Q: The target is a Streptomyces ribonuclease R winged-helix domain-containing protein: MRVVPDRVEGMGLQALTSEYRRIMEIVAGADGPVTAKDVALALGRETTPAKIEPVRGRLRKLSDRGWLVRTVSGRYRPR

The starting antibody Fv, numbered sequentially along each chain, is: VH: QVELVQSGAEVKKPGESLKISCKGSGYDFTLYYMGWVRQAPGKGLEWMGIILPGIGSTRYSPSFQGQVTISADKSISTAYLQWSSLKASDTAMYYCATSKSLLSGLEYWGQGTLVTVSS VL: DIALTQPASVSGSPGQSITISCTGTSSDIDYLNFVSWYQQHPGKAPKLMIYDVSKRPSGVSNRFSGSKSGNTASLTISGLQAEDEADYYCSSFDILLGRGVFGGGTKLTVL

Computed backbone of the complex, before any changes:
Amino acid sequence: MRVVPDRVEGMGLQALTSEYRRIMEIVAGADGPVTAKDVALALGRETTPAKIEPVRGRLRKLSDRGWLVRTVSGRYRPR
Amino acid sequence: QVELVQSGAEVKKPGESLKISCKGSGYDFTLYYMGWVRQAPGKGLEWMGIILPGIGSTRYSPSFQGQVTISADKSISTAYLQWSSLKASDTAMYYCATSKSLLSGLEYWGQGTLVTVSS
Amino acid sequence: DIALTQPASVSGSPGQSITISCTGTSSDIDYLNFVSWYQQHPGKAPKLMIYDVSKRPSGVSNRFSGSKSGNTASLTISGLQAEDEADYYCSSFDILLGRGVFGGGTKLTVL
Repeated sequence: MRVVPDRVEGMGLQALTSEYRRIMEIVAGADGPVTAKDVALALGRETTPAKIEPVRGRLRKLSDRGWLVRTVSGRYRPR
Repeated sequence: QVELVQSGAEVKKPGESLKISCKGSGYDFTLYYMGWVRQAPGKGLEWMGIILPGIGSTRYSPSFQGQVTISADKSISTAYLQWSSLKASDTAMYYCATSKSLLSGLEYWGQGTLVTVSS
Repeated sequence: DIALTQPASVSGSPGQSITISCTGTSSDIDYLNFVSWYQQHPGKAPKLMIYDVSKRPSGVSNRFSGSKSGNTASLTISGLQAEDEADYYCSSFDILLGRGVFGGGTKLTVL
């Protein structure tokens, strides 16, 4: 069973685990599209490339499954 | 223990500038949202806006967009609410409040800063 | 376009239960899934009483409970006491709009 479901009509944030909800909140509360580094900083993570990659993986999963939009420049924003 | 201490009461005239502050302690200032809430005399609470100091990102209520500036200085764990030109209608109590999650409500509140704007 | 509507006042006698309603103007399902409630005594900062519709922060009496049905959230205070006399606000944060909102507030009088 997928931890991040494909988003369908009527599906809200309660369908996500707390970690993914926190990421959605950070992206939605930002002033414009954000990078994986921005999200890592907001989560209190180190910003080395190795520490950013798990955050980037979660952002990609959210965008692939309809929760976020990934821009052509590789930033993330709410749909 | 989370504590928010706000700057003292202000008495100003219309047209003057003002910057009030809210200093947080007892938590990682960069990981918590800081929000500002207005309460005009005898009136209800109004959500003004938020900042996430770790990335400097701000969001404002439409009623306050362009009317105030929310900012933070991470090095001293302090958030600010700023007007470039005060109006009499800015007379109110201003609260800062912080929470790790916007969806879980505002957990900790400052004591409030009373701003009075009159001729 | 998000608004939360509360009654202007409610009253009850010591020992009774009372309920304060908070009705949204939008059917956005995230809107009412994260309602919080605040108590404010005169001259004091608001205090968080309920979050996530029905959860109580540490130190808040279990006489305070929250629920939701349809587009209406409710705060219920059982075993009403004189100290419960205060203003009560519901609030929510709209993820899509990236902003919060407060209801207009309800004055609770304990008779």

Where do they meet?

A: The heavy chain covers target helix residues Arg22, Glu25 and Leu41 and the loop around Asp31. The light chain lies mainly against target Leu13 and Gln14. All structures and outcomes here are computed, not measured.

Q: Does heavy-chain serine 57 to glutamate cost any binding?

A: Yes, the predicted loss is large. This CDR-H2 serine touches target Ala30 and hydrogen-bonds to the Asp31 backbone. The mutant cannot be placed reliably, so repulsion from Asp31 is only a possibility.

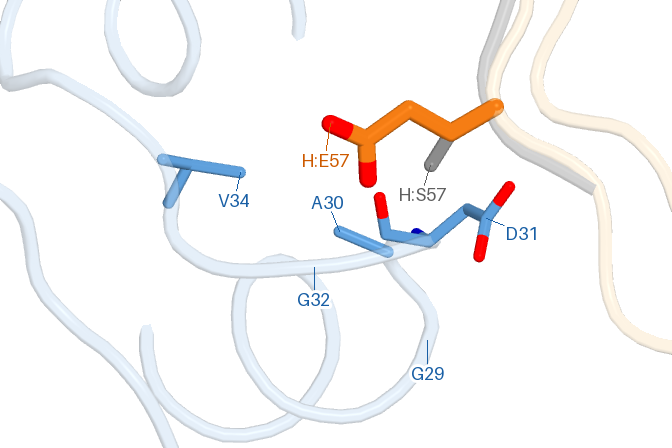
Heavy-chain serine 57 to glutamate, overlaid on the parent pose near target Asp31 (old side chain gray, new orange, target blue). Dashes in these pictures mark polar contacts in a single prediction; the text goes by what most predictions agree on, which may be fewer bonds.

Q: Is light-chain phenylalanine 34 to aspartate stronger or weaker?

A: Weaker, as modelled. The CDR-L1 ring rests on target Leu13, whereas aspartate makes no lasting contact, and light-chain Asp30 loses Leu13 too. A charge probably suits this nonpolar patch poorly.

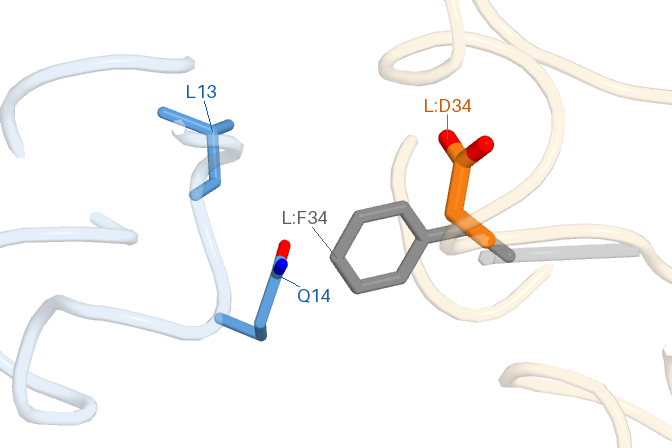
Light-chain phenylalanine 34 to aspartate, near target Leu13 and Gln14.

Q: Should I worry about combining heavy-chain isoleucine 50 to arginine, glycine 54 to alanine and serine 57 to lysine with light-chain aspartate 30 to glutamate?

A: Yes, binding is predicted to worsen. The lysine and glutamate lose hydrogen bonds to the target backbone at Asp31 and Leu13 respectively, though no single mutation can be blamed.

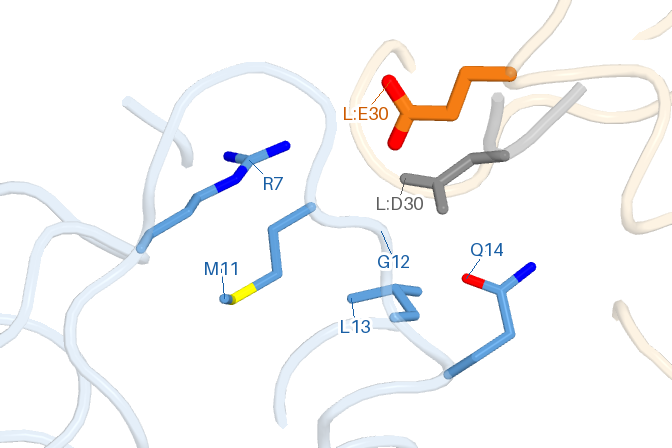
Light-chain aspartate 30 to glutamate, near target Gly12 and Leu13.

Q: Does it attach better with heavy-chain isoleucine 55 to serine, serine 57 to isoleucine and leucine 102 to isoleucine, plus light-chain asparagine 33 to methionine?

A: No, less well in the prediction. Heavy-chain position 57 loses its hydrogen bond to target Asp31, and light-chain position 33 its bond to target Gln14. New bonds to Asp31 from neighbors apparently do not compensate.

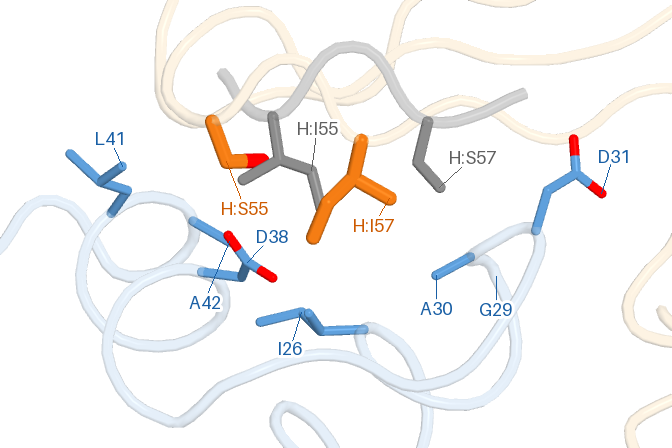
Heavy-chain serine 57 to isoleucine and isoleucine 55 to serine, near target Asp31 and Leu41.

Q: If I introduce heavy-chain leucine 31 to isoleucine and glycine 54 to alanine, does binding drop?

A: No, predicted binding rises, and this becomes the parent sequence. The isoleucine keeps a backbone hydrogen bond to target Arg22 and shifts its packing from Gly44 to Ala42. The alanine's methyl grazes target Leu41 and Ala42.

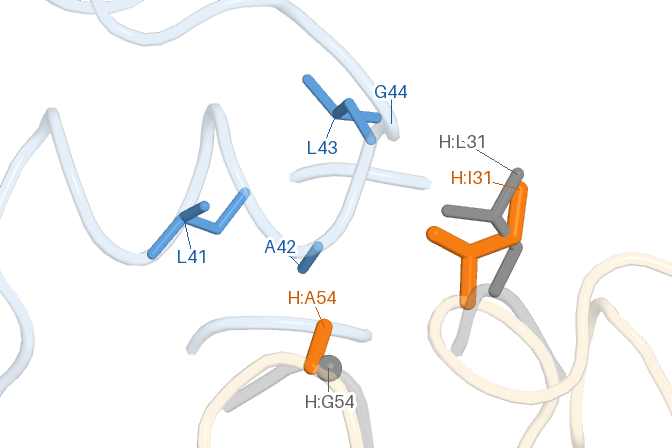
Heavy-chain leucine 31 to isoleucine and glycine 54 to alanine, near target Leu41 and Ala42.

Q: Would heavy-chain isoleucine 55 to valine mature affinity?

A: No, it erodes predicted affinity. The shorter side chain keeps target Asp38 but loses Leu41, suggesting that reach matters. Heavy-chain Ser57 also loses its bond to target Asp31.

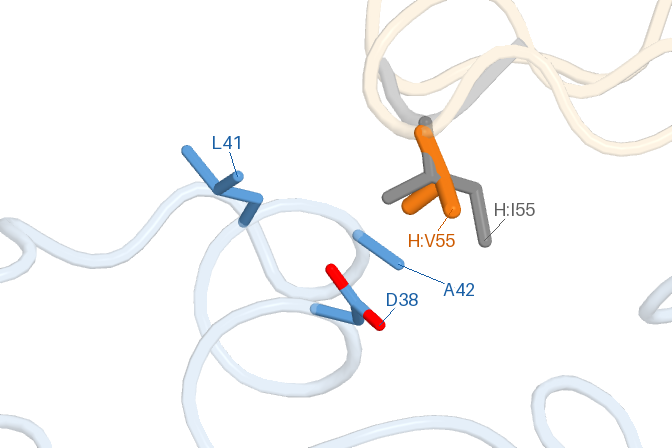
Heavy-chain isoleucine 55 to valine, near target Asp38 and Leu41.

Q: Is there a cost to heavy-chain isoleucine 31 to leucine and leucine 102 to glycine, with light-chain leucine 96 to tyrosine and glycine 98 to glutamine?

A: Yes, computed binding falls. The pose moves, and heavy-chain position 102 loses its backbone bond to target Glu25. Glycine may loosen CDR-H3, but this design does not isolate it.

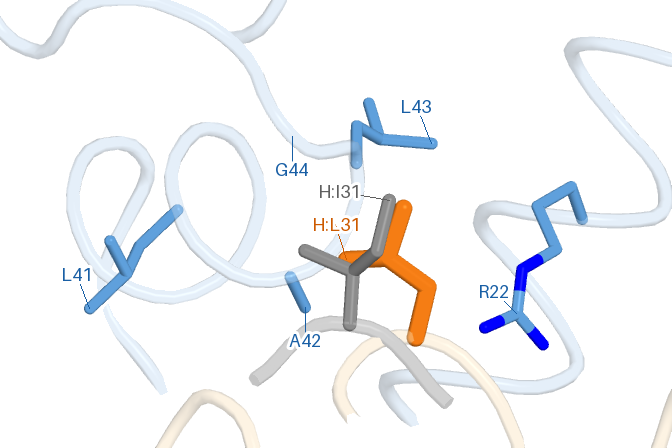
Heavy-chain isoleucine 31 to leucine, near target Arg22 and Gly44.

Q: Is heavy-chain isoleucine 31 to histidine with leucine 103 to arginine stronger or weaker?

A: Weaker, by prediction. The arginine forms a salt bridge with target Glu25 but sits near target Arg21, which may repel it. The histidine trades a bond to target Arg22 for one to Leu41.

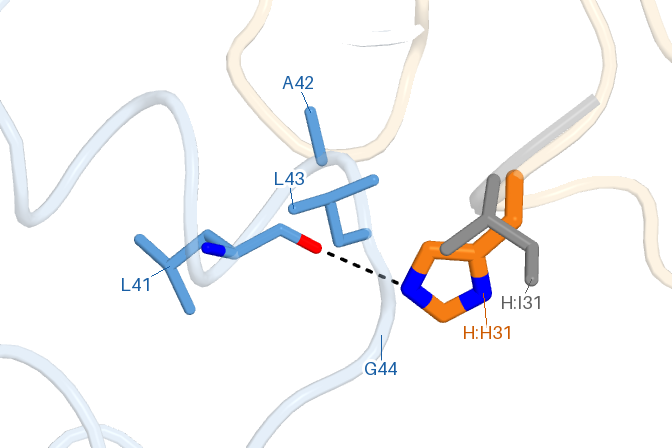
Heavy-chain isoleucine 31 to histidine, near target Leu41 and Gly44.

Q: Should heavy-chain isoleucine 31 to leucine alone concern me?

A: No, predicted binding is about the same, and the parent sequence stays. Leucine leans on target Gly44 instead of Ala42. This points to heavy-chain Ala54 as the likelier source of the earlier gain.

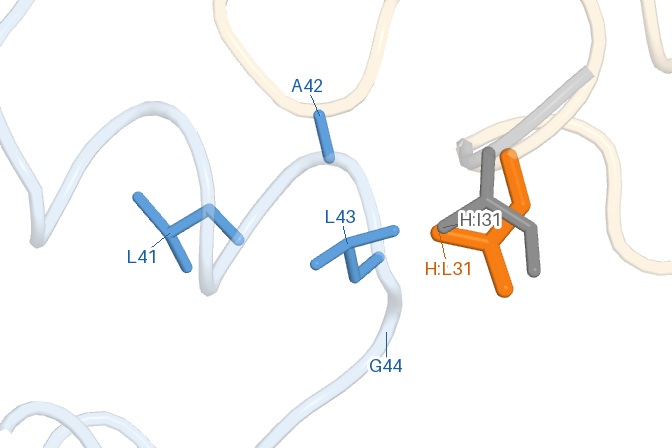
Heavy-chain isoleucine 31 to leucine, near target Ala42 and Gly44.

Q: Does it attach better after light-chain isoleucine 95 to leucine?

A: Yes, it is predicted to, and the mutation joins the parent sequence. This CDR-L3 residue keeps target Leu13 and Ala28 while ceding Glu25 to heavy-chain Leu102. Different branching may let its neighbors settle better.

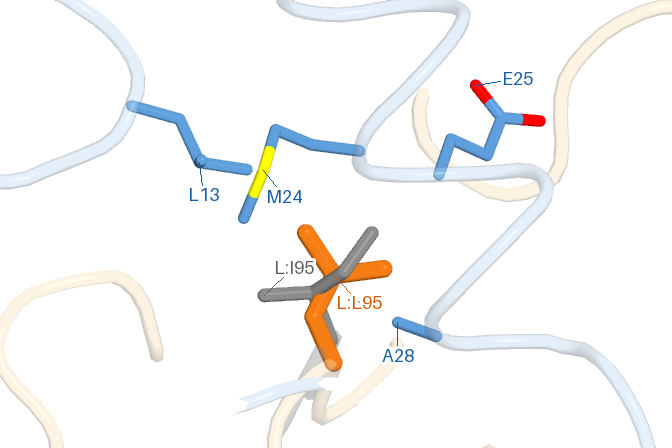
Light-chain isoleucine 95 to leucine, near target Leu13, Glu25 and Ala28.

Q: Do we lose anything with heavy-chain isoleucine 31 to threonine, tyrosine 33 to arginine and arginine 59 to glutamine, plus light-chain leucine 95 to tyrosine?

A: Yes, predicted binding falls sharply. Despite a new salt bridge to target Glu25, the glutamine loses bonds to the target backbone at Ala28 and Ala30. Heavy-chain Lys100 also loses its bond to target Arg22, and their positive charges sit close. Any of these could contribute.

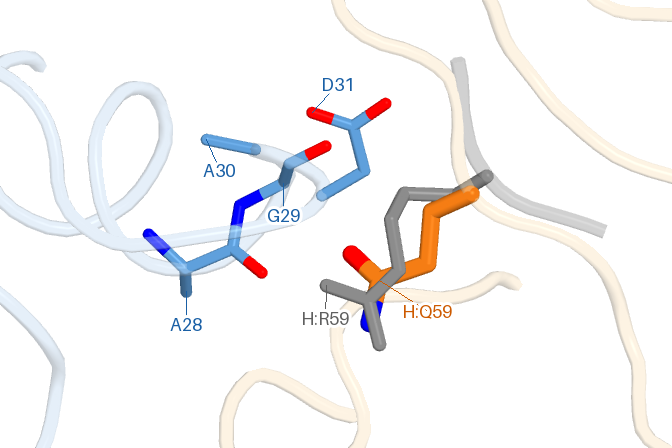
Heavy-chain arginine 59 to glutamine, near target Ala28 through Asp31.

Q: With light-chain glycine 98 to arginine, does binding go down?

A: No, it holds steady in the model, and the parent sequence is unchanged. The arginine reaches target Pro78 and bonds to the Ala28 and Ala30 backbone, but heavy-chain Arg59 loses those same bonds, plausibly an even trade.

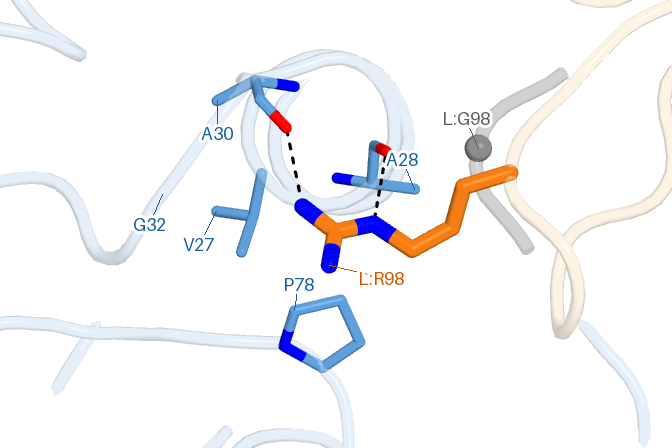
Light-chain glycine 98 to arginine, near target Ala28, Ala30 and Pro78.

Q: Would that mutation mature affinity alongside heavy-chain threonine 30 to serine, tyrosine 33 to phenylalanine and lysine 100 to leucine?

A: Yes, computed affinity improves, and all four enter the parent sequence. The leucine keeps lysine's backbone bond to target Arg22 and adds packing without a like charge. The arginine also bonds to the target's Val27 backbone. The phenylalanine touches only lightly and the serine has no stable contact, but credit cannot be divided.

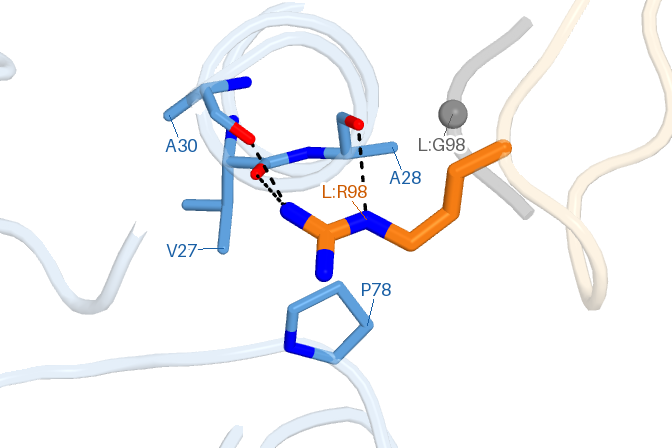
Light-chain glycine 98 to arginine, near target Val27, Ala28 and Ala30.

Q: Is heavy-chain isoleucine 50 to threonine with serine 101 to threonine stronger or weaker?

A: Weaker, as computed. Position 101 still bonds to target Glu25, and position 50 loses only a glancing touch on target Gly29. The cause may be indirect, since heavy-chain Ser57 loses its bonds to target Asp31.

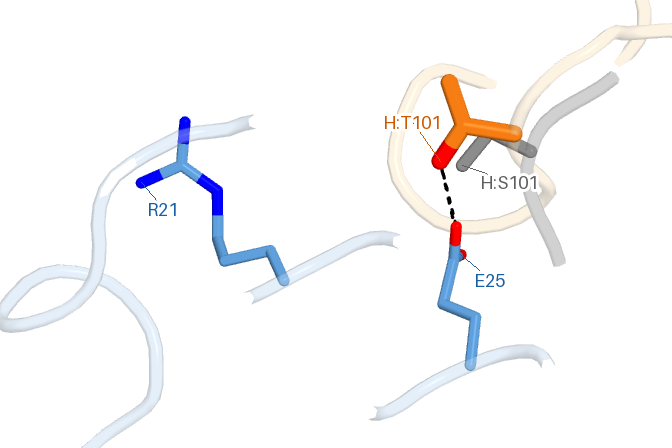
Heavy-chain serine 101 to threonine, near target Arg21 and Glu25.

Q: Should I worry about heavy-chain methionine 34 to leucine?

A: No, it is expected to leave binding alone. Neither side chain steadily touches the target, and the parent sequence keeps methionine.

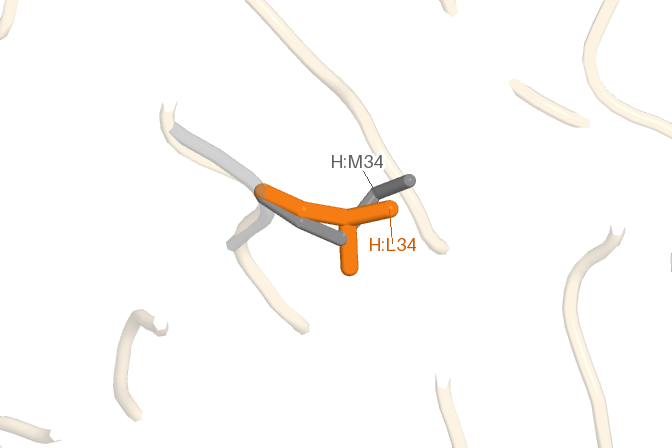
Heavy-chain methionine 34 to leucine, with no target residue close enough to draw.

Q: Does it attach better with heavy-chain serine 57 to phenylalanine, plus light-chain isoleucine 29 to leucine, aspartate 52 to glycine and leucine 95 to phenylalanine?

A: No, far less well in the prediction. Heavy-chain Phe57 reaches target Val34 but cannot make serine's bonds to Asp31, and light-chain Leu29 largely leaves target Gly10 through Gly12. Both may contribute.

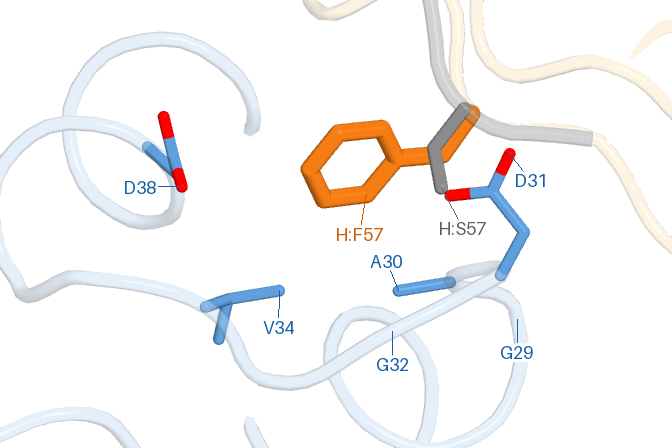
Heavy-chain serine 57 to phenylalanine, near target Asp31 and Val34.

Q: Which design is best overall?

A: The one with heavy-chain Ser30, Ile31, Phe33, Ala54 and Leu100 and light-chain Leu95 and Arg98, predicted to bind far better than the start: VH: QVELVQSGAEVKKPGESLKISCKGSGYDFSIYFMGWVRQAPGKGLEWMGIILPAIGSTRYSPSFQGQVTISADKSISTAYLQWSSLKASDTAMYYCATSLSLLSGLEYWGQGTLVTVSS VL: DIALTQPASVSGSPGQSITISCTGTSSDIDYLNFVSWYQQHPGKAPKLMIYDVSKRPSGVSNRFSGSKSGNTASLTISGLQAEDEADYYCSSFDLLLRRGVFGGGTKLTVL

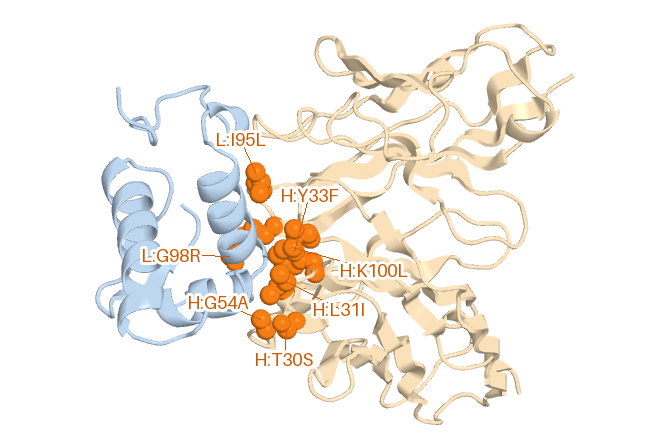
The final complex, target pale blue and binder pale orange, with mutated side chains as orange spheres.

Q: What does this target want from a binder?

A: In the heavy chain, the predictions favor a small hydrogen-bonding Ser57 at target Asp31, and nonpolar Ala54 and Ile55 at target Leu41. They also favor heavy-chain Leu100 against target Arg22, with the Ser101 hydroxyl and Leu102 backbone holding target Glu25.

In the light chain, they favor hydrophobic Phe34 and Leu95 around target Leu13, with light-chain Asp30 bonding to its backbone. An arginine from either chain can bond to the target backbone at Ala28 and Ala30.

They argue against enlarging heavy-chain Ser57, shortening heavy-chain Ile55 or making light-chain Phe34 acidic. More tentatively, since the evidence comes from combined mutations, they disfavor positive charge near target Arg21 and Arg22.